Reading a nanobody interface with UPF0102 protein A2Y75_05865

The target is UPF0102 protein A2Y75_05865, from Actinomycetota: MRNMGLRQIGIAGEDKACRFLRWHGYHILERNYRSPFGELDIIASRGKWLVFCEVKARSSGERDMALAAVDGTRQQRMARAASHYLSAKGNNEKDCRFDVIALLKDGAKWRIEHVKDAFEVSQS

The starting binder is a nanobody of 116 residues: EVQLVESGGGLVQPGRSLTLSCAASGFTFSSVDMGWYRQAPGKQRELVAAILDDNIRYADSVKGRFTISRDNAKNSIYLQMNSLRPEDTALYYCAAIYIGSYDQYWGQGTQVTVSS

Here is the predicted structure of the unmutated complex.
């Protein structure tokens, strides 16, 4: 279920994240990618980068460091899903990166923050 | 047929102002996000400003100097460019990206040249 870890985001939040990425030159390759071992909210590419994205909701006033935080269990699930995607795709010549797209609710509006290279996977 | 027509470019002195306009047709205006890109000779195209619903984005290099606005009744967007600098010299493109499909459309561009 897309919103198990994101109480306020849902499908509408993922749509906003994808629109943001597209304006910044990313091609959206997959949304809600699922594997037997984990899942990824968004898979996108830009230039030499293949990017595996987590979409997170935050209350207004939360610090940038908290916006980027992805707990170790979630990191492992994302890494497993990324590995599954790469195996199914075959040969990949792009550099891989894990990003976070944070949606910050500020009253009736929201802001988007893109945290590139939010964490590293030891076996990447 | 989707059409995006820019206007308002020209040659101006540093420190002066210009307003770019983009008239859009051939689609339901509420079905797209709108914005501006620019490309200087020999450089990659870069985002200048975009309106995504109620979220407005600016490139760091133009914050405080440029203002994007959208007039749904006229199917138009505008870019007010103040305190222009020589490094703002570029071909400015109006762009539309469909919400949902992410298909992107471009205008022909309007040249802005900032030179003494």

The site centres on a helical stretch of the target carrying K16, R19, F20, R22, W23 and H24, with strand residues such as I28, R31, W110 and I112 nearby. The binder's D33, Y37, L47, A50, L52, A95 and I97 surround target W23. Its CDR2 loop reaches toward target K16 and W110, while CDR3 meets target R22.

All structures and binding outcomes here come from computation, not measurement. Numbering is sequential along each chain and follows no antibody scheme. Edited positions belong to the binder, and the residues they touch belong to the target. Each mutant is compared with the baseline, the best design so far.

What happens with D to S at position 53 and R to F at position 57? In CDR2, D53 forms salt bridges with target K16 and R19, while R57 rests on F20 and hydrogen-bonds to the I112 backbone. The mutant is predicted to bind more tightly, and both edits enter the baseline. S53 hydrogen-bonds to R19, and F57 lies against F20 and I112. Binder N55 gains a hydrogen bond to K16, though binder L52 leaves F20. A nonpolar residue may suit the patch around F20, but neither edit can be credited alone.

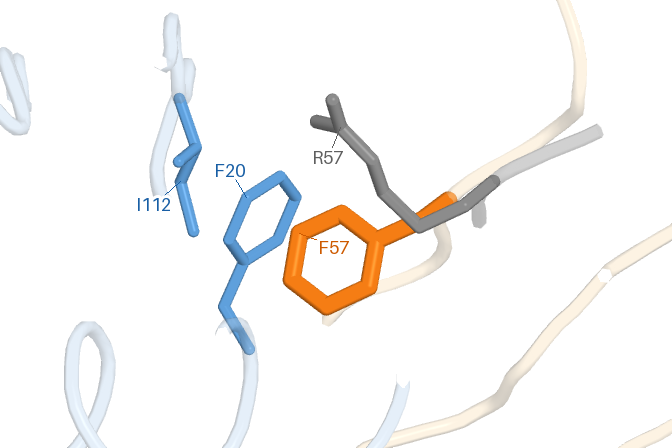
R to F at position 57 beside target F20 and I112, with the old side chain gray, the new one orange and target residues blue. Only one of the repeated predictions is pictured each time, with dashes for its possible hydrogen bonds; some don't hold up in repeat predictions, and the text doesn't count them.

How about G to Y at position 35 with Y to R at position 102? G35, in CDR1, grazes target W23. Y102, in CDR3, lies against R22 and I28, with a backbone hydrogen bond to R22. Predicted affinity falls sharply, and the baseline stands. No reliable bound arrangement emerges, so crowding near W23 and repulsion between arginines are only possible explanations.

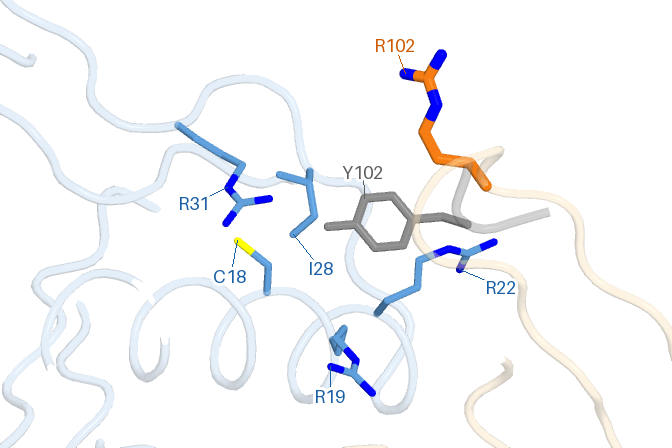
Y to R at position 102, laid onto the baseline's pose near target R22, I28 and R31.

What follows from D to E at position 33 and N to F at position 55? D33, in CDR1, forms a salt bridge with target R19 and touches W23. N55 hydrogen-bonds to K16 and also contacts K109 and W110. This mutant is predicted to bind more weakly and is set aside. E33 keeps the bridge and adds a hydrogen bond to W23, while F55 meets K16, W110 and I112 without hydrogen bonding. Binder S53 loses its bond to R19 and binder I99 its packing there, so the larger side chains may disturb the neighbouring fit.

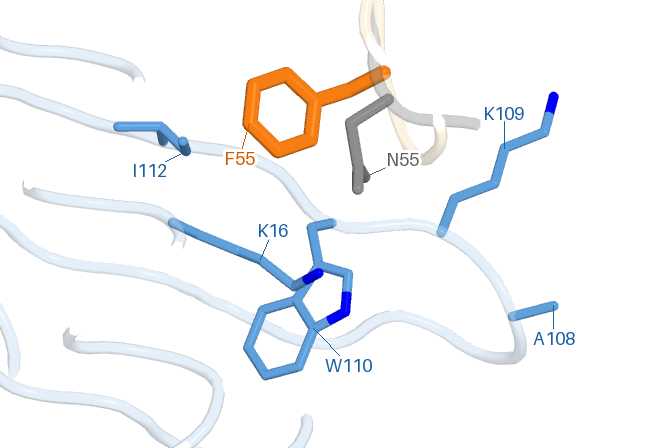
N to F at position 55, with target K16, K109, W110 and I112.

Does Q to V at position 104 matter? In the baseline, this CDR3 glutamine only brushes target R22. Predicted affinity is essentially unchanged, and Q104 stays. Valine makes equally little contact, which suggests that this position contributes little.

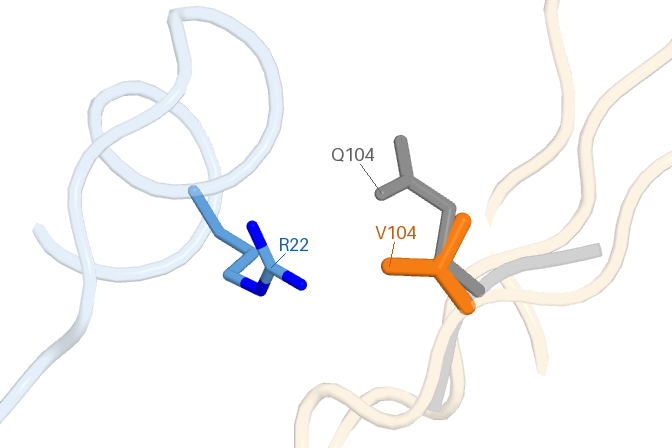
Q to V at position 104 next to target R22.

And if D to E at position 33 comes with S to P at position 53? Both old residues engage target R19, D33 by a salt bridge and S53 by a hydrogen bond, and D33 also touches W23. Modelled binding is far weaker, so neither edit is kept. The complex is too uncertain to read. Since E33 allowed a defined interface earlier, proline is a suspect: it lacks serine's hydroxyl and restricts the backbone.

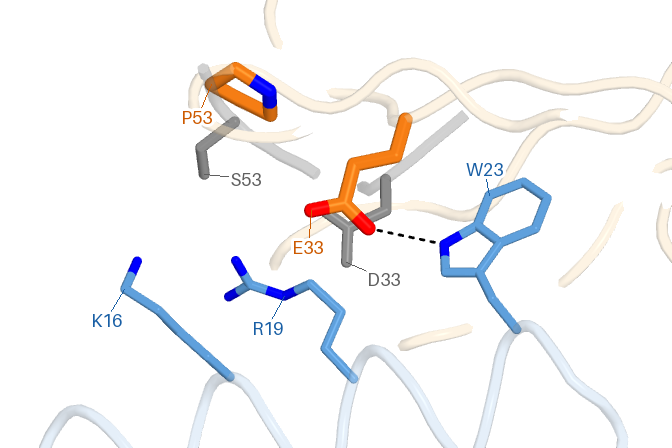
D to E at position 33 and S to P at position 53, with target K16, R19 and W23.

What would you expect of N to D at position 55 and Y to V at position 102? N55 hydrogen-bonds to target K16 and touches K109 and W110, while Y102 spans R22 and I28. Predicted affinity falls, leaving the baseline in place. D55 gains a salt bridge with K16 and a hydrogen bond to the W110 backbone, but V102 scarcely reaches R22. Binder I97 also leaves R22, although the backbone of binder S101 now bonds to it. Lost CDR3 packing may outweigh the new charge pair.

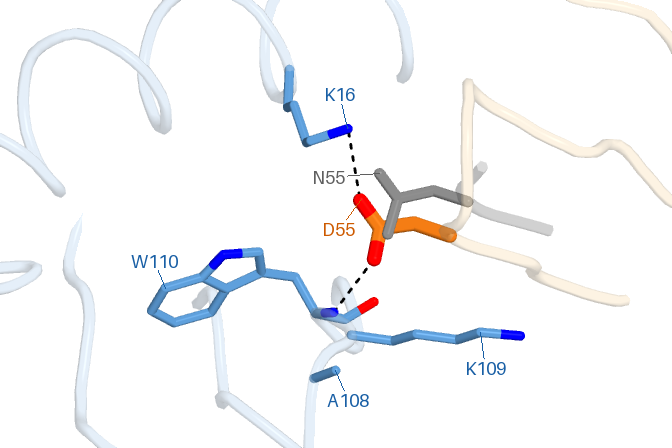
N to D at position 55 among target K16, A108, K109 and W110.

How does CDR3 take I to L at position 97 and I to P at position 99? I97 sits against target R22 and W23, and I99 against R19. The mutant is predicted to bind more weakly, so both isoleucines remain. The new residues touch the same partners as the old, and the contacts do not explain the drop.

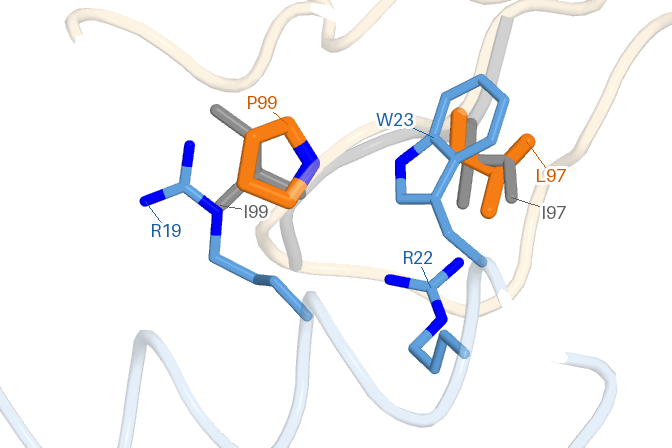
I to L at position 97 and I to P at position 99, with target R19, R22 and W23.

What does G to K at position 35 do alone? The glycine makes only glancing contact with target W23. Computed affinity falls steeply, and the edit is dropped. There is no dependable structure to inspect, but glycine's lack of a side chain may leave room that the target's tryptophan needs.

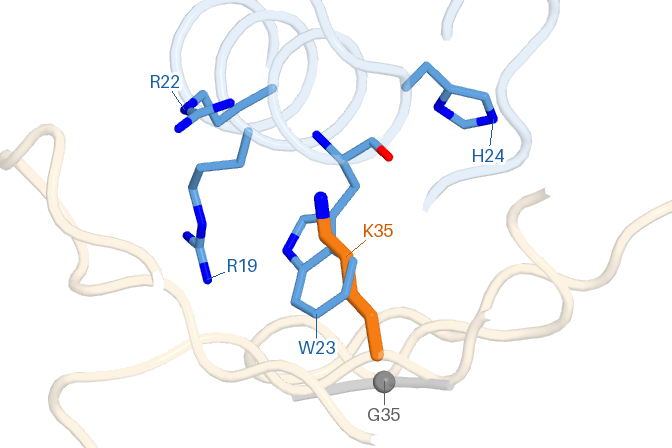
G to K at position 35, overlaid on the baseline's pose near target R22, W23 and H24.

Suppose D goes to W at position 33 and I to A at position 97: what then? Both old residues flank target W23, with D33 also bridging to R19 and I97 touching R22. The prediction is much weaker binding, with no settled placement, and the baseline holds. Losing a charge pair while reshaping the pocket for W23 is a plausible cause.

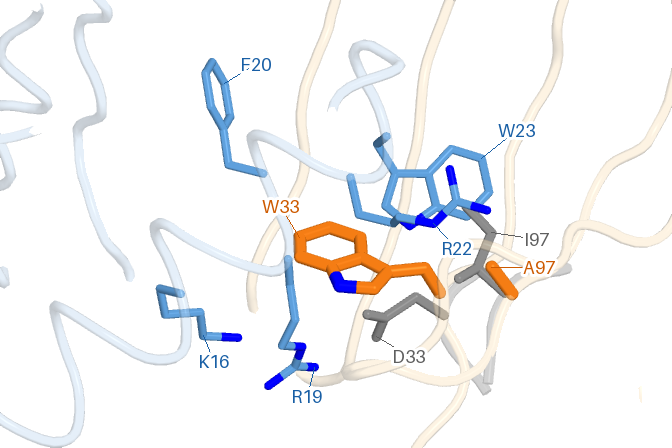
D to W at position 33 and I to A at position 97, laid onto the baseline's pose by target R19, R22 and W23.

What about F to L at position 57? The phenylalanine rests on target F20 and I112. Predicted affinity rises, and L57 joins the baseline. Leucine keeps only the F20 contact, so the contacts alone do not account for the gain. Perhaps a smaller nonpolar side chain fits more comfortably against that ring.

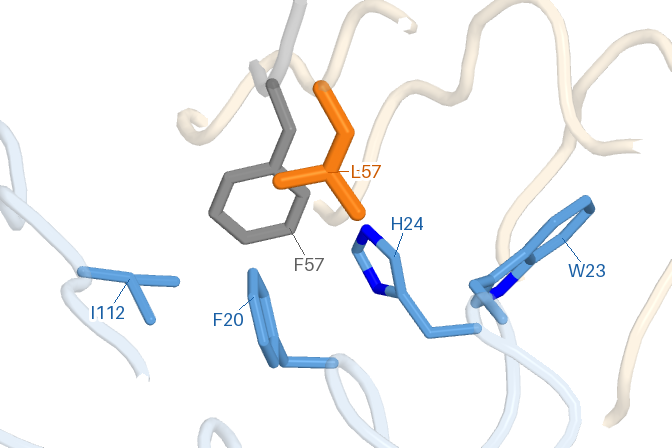
F to L at position 57, with target F20, W23, H24 and I112.

How does G to L at position 35 fare? Again the glycine only skims target W23. This mutant is predicted to bind far more weakly and cannot be placed with confidence, so G35 stays. Aromatic, charged and aliphatic replacements have now all accompanied large losses, the latter two as single edits. That points to size as the likely problem.

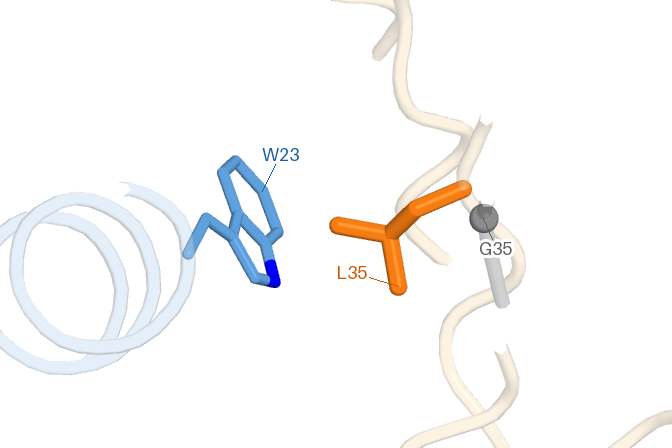
G to L at position 35 beside target W23.

What comes of L to D at position 52 and S to D at position 53? L52 lies against target R19 and W23, and S53 hydrogen-bonds to R19. Modelled affinity falls, and neither edit carries forward. D52 forms salt bridges with K16 and R19, while D53 hardly engages either. The adjacent acids may compete for partners, and the bridges may not repay the lost nonpolar contact with W23.

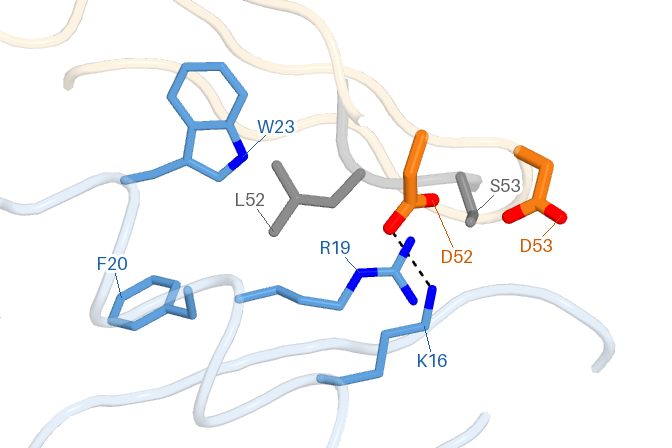
L to D at position 52 and S to D at position 53, with target K16, R19, F20 and W23.

Where do D to M at position 33 and Y to W at position 102 lead? D33 pairs with target R19 and touches W23. In this baseline, Y102 contacts C18, R22 and I28 and hydrogen-bonds to R31 and, through its backbone, R22. A large fall in predicted affinity rules the pair out. No trustworthy complex results, though methionine cannot form the salt bridge and tryptophan may fit tyrosine's space poorly.

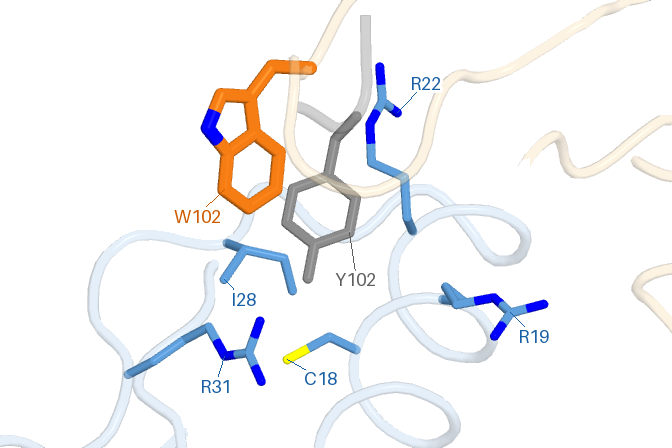
Y to W at position 102, overlaid on the baseline's pose with target C18, R22, I28 and R31.

What is the effect of M to F at position 34 with A to W at position 95? M34 has little contact with target W23, whereas A95 sits directly against it. The mutant is predicted to bind much more weakly and is discarded. Its placement is uncertain. A bulky residue at 95 could take the space W23 occupies, though F34 might also disturb the nanobody itself.

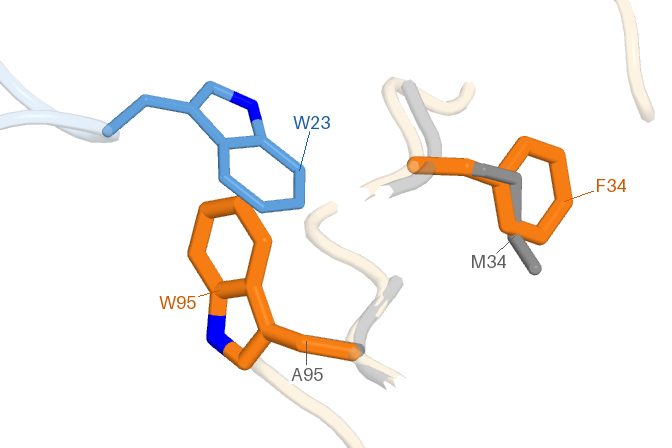
A to W at position 95 and M to F at position 34, laid onto the baseline's pose around target W23.

How would you rank D to I at position 33 with I to F at position 97? D33 bridges to target R19, I97 touches R22, and both border W23. Predicted affinity falls a long way, with no convincing bound structure, and the baseline is retained. Every mutant lacking an acid at 33 has fared this way, suggesting that the salt bridge matters, although each carries a second edit.

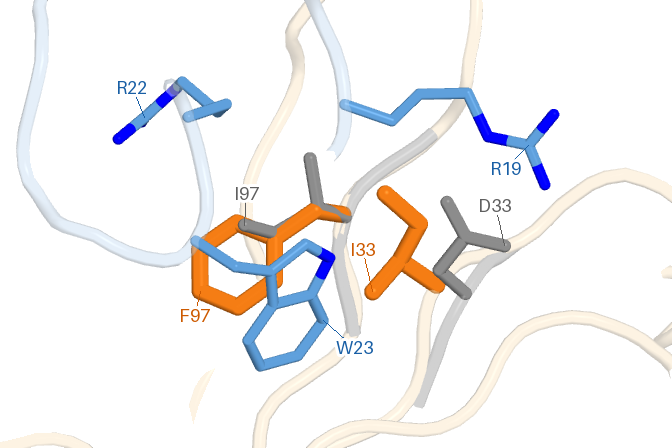
D to I at position 33 and I to F at position 97, overlaid on the baseline's pose with target R19, R22 and W23.

What of N to F at position 55 and I to R at position 97? N55 now hydrogen-bonds to target K16 and the W110 backbone and touches I112, while I97 contacts R22 and W23. Binding is predicted to weaken, so both edits are left behind. F55 lies against K16 and I112, and R97 keeps R22 but loses W23. Binder I99 leaves R19, and binder Y102 loses its bonds to R22 and R31. A positive charge beside target R22 may unsettle CDR3.

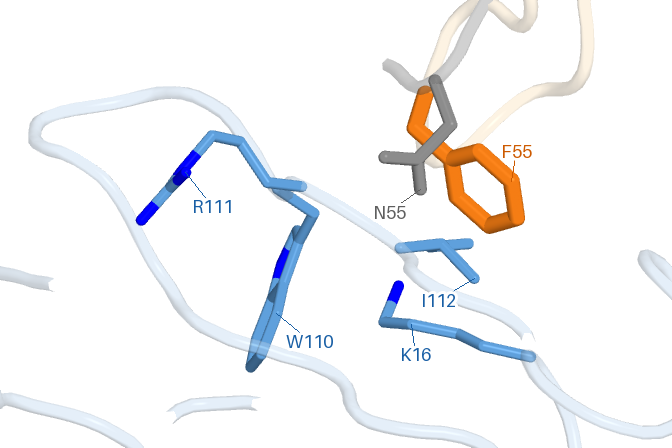
N to F at position 55 near target K16, W110, R111 and I112.

And N to L at position 55 by itself? The asparagine has those same hydrogen bonds to target K16 and W110 and rests against W110 and I112. The mutant is predicted to bind more tightly and becomes the baseline. L55 nestles against K16, W110 and I112. Binder D54 now touches W110 and hydrogen-bonds to it, including backbone to backbone. Leucine probably suits this largely nonpolar surface while its neighbour takes over the polar work.

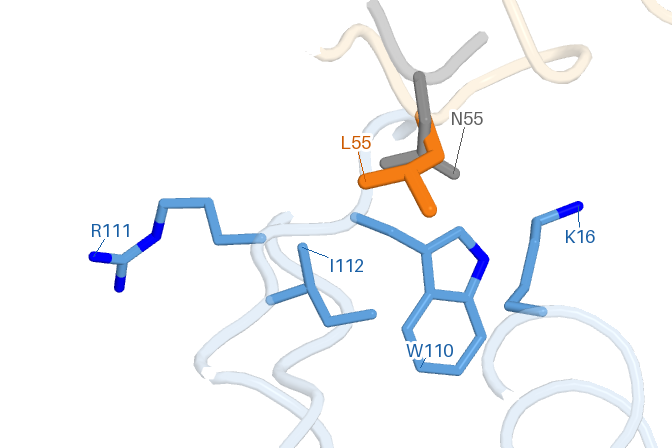
N to L at position 55 near target K16, W110, R111 and I112.

What changes with L to F at position 55? Leucine contacts target K16, W110 and I112. Computed affinity falls, and L55 stays. Phenylalanine touches the same residues, but binder D54 loses a salt bridge to K105 and its backbone bond with W110. The larger ring may push that neighbour out of position.

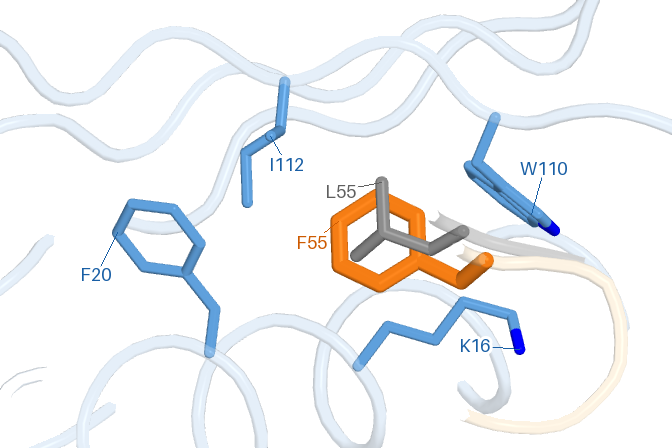
L to F at position 55, with target K16, F20, W110 and I112.

Does M to I at position 34 make a difference? The methionine is only marginally in contact with target W23. Predicted binding holds about level, so the baseline keeps M34. Isoleucine is just as peripheral, which may explain the tolerance, even though binder Y102 loses its backbone bond to R22.

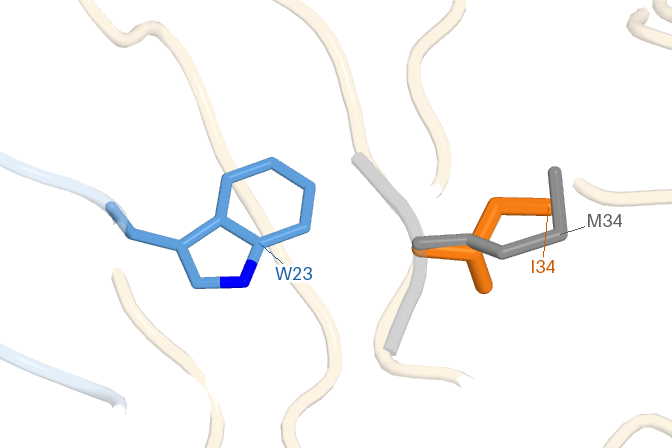
M to I at position 34 beside target W23.

The best design overall carries S53, L55 and L57 and is predicted to bind far more tightly than the start, with a confidently modelled interface: EVQLVESGGGLVQPGRSLTLSCAASGFTFSSVDMGWYRQAPGKQRELVAAILSDLILYADSVKGRFTISRDNAKNSIYLQMNSLRPEDTALYYCAAIYIGSYDQYWGQGTQVTVSS

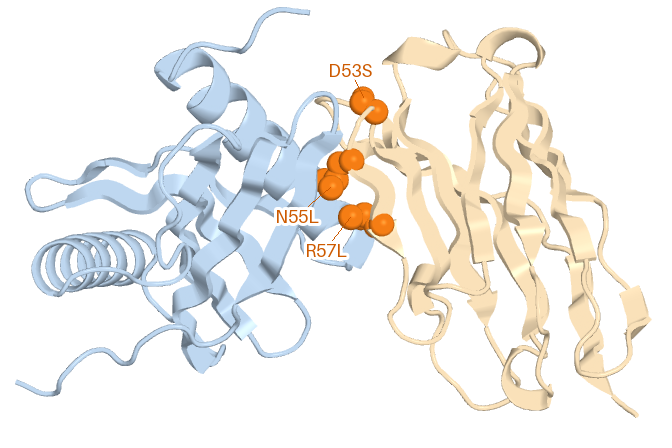
The final complex, with the target pale blue, the binder pale orange and side chains that differ from the start as orange spheres.

What, then, does this target want from a binder? The predictions favor a pocket for target W23 lined by binder Y37, L47, A50, L52, A95 and I97, with glycine at 35 leaving room. They favor keeping binder D33, S53 and I99 against target R19, and binder I97 and Y102 against target R22, although that evidence comes from paired edits. Single edits support leucine over phenylalanine at both 57, facing target F20, and 55, facing target K16, W110 and I112. Alongside, binder D54 bonds to target K16, K105 and W110.

Binder positions 34 and 104 tolerate isoleucine and valine, respectively. The predictions argue against large side chains at 35 and, less directly, against bulk at 95, proline at 53 or removing the acid at 33. Although the site is rich in positive charge, mutants that gain salt bridges while giving up packing at 52 or 102 are predicted to bind more weakly.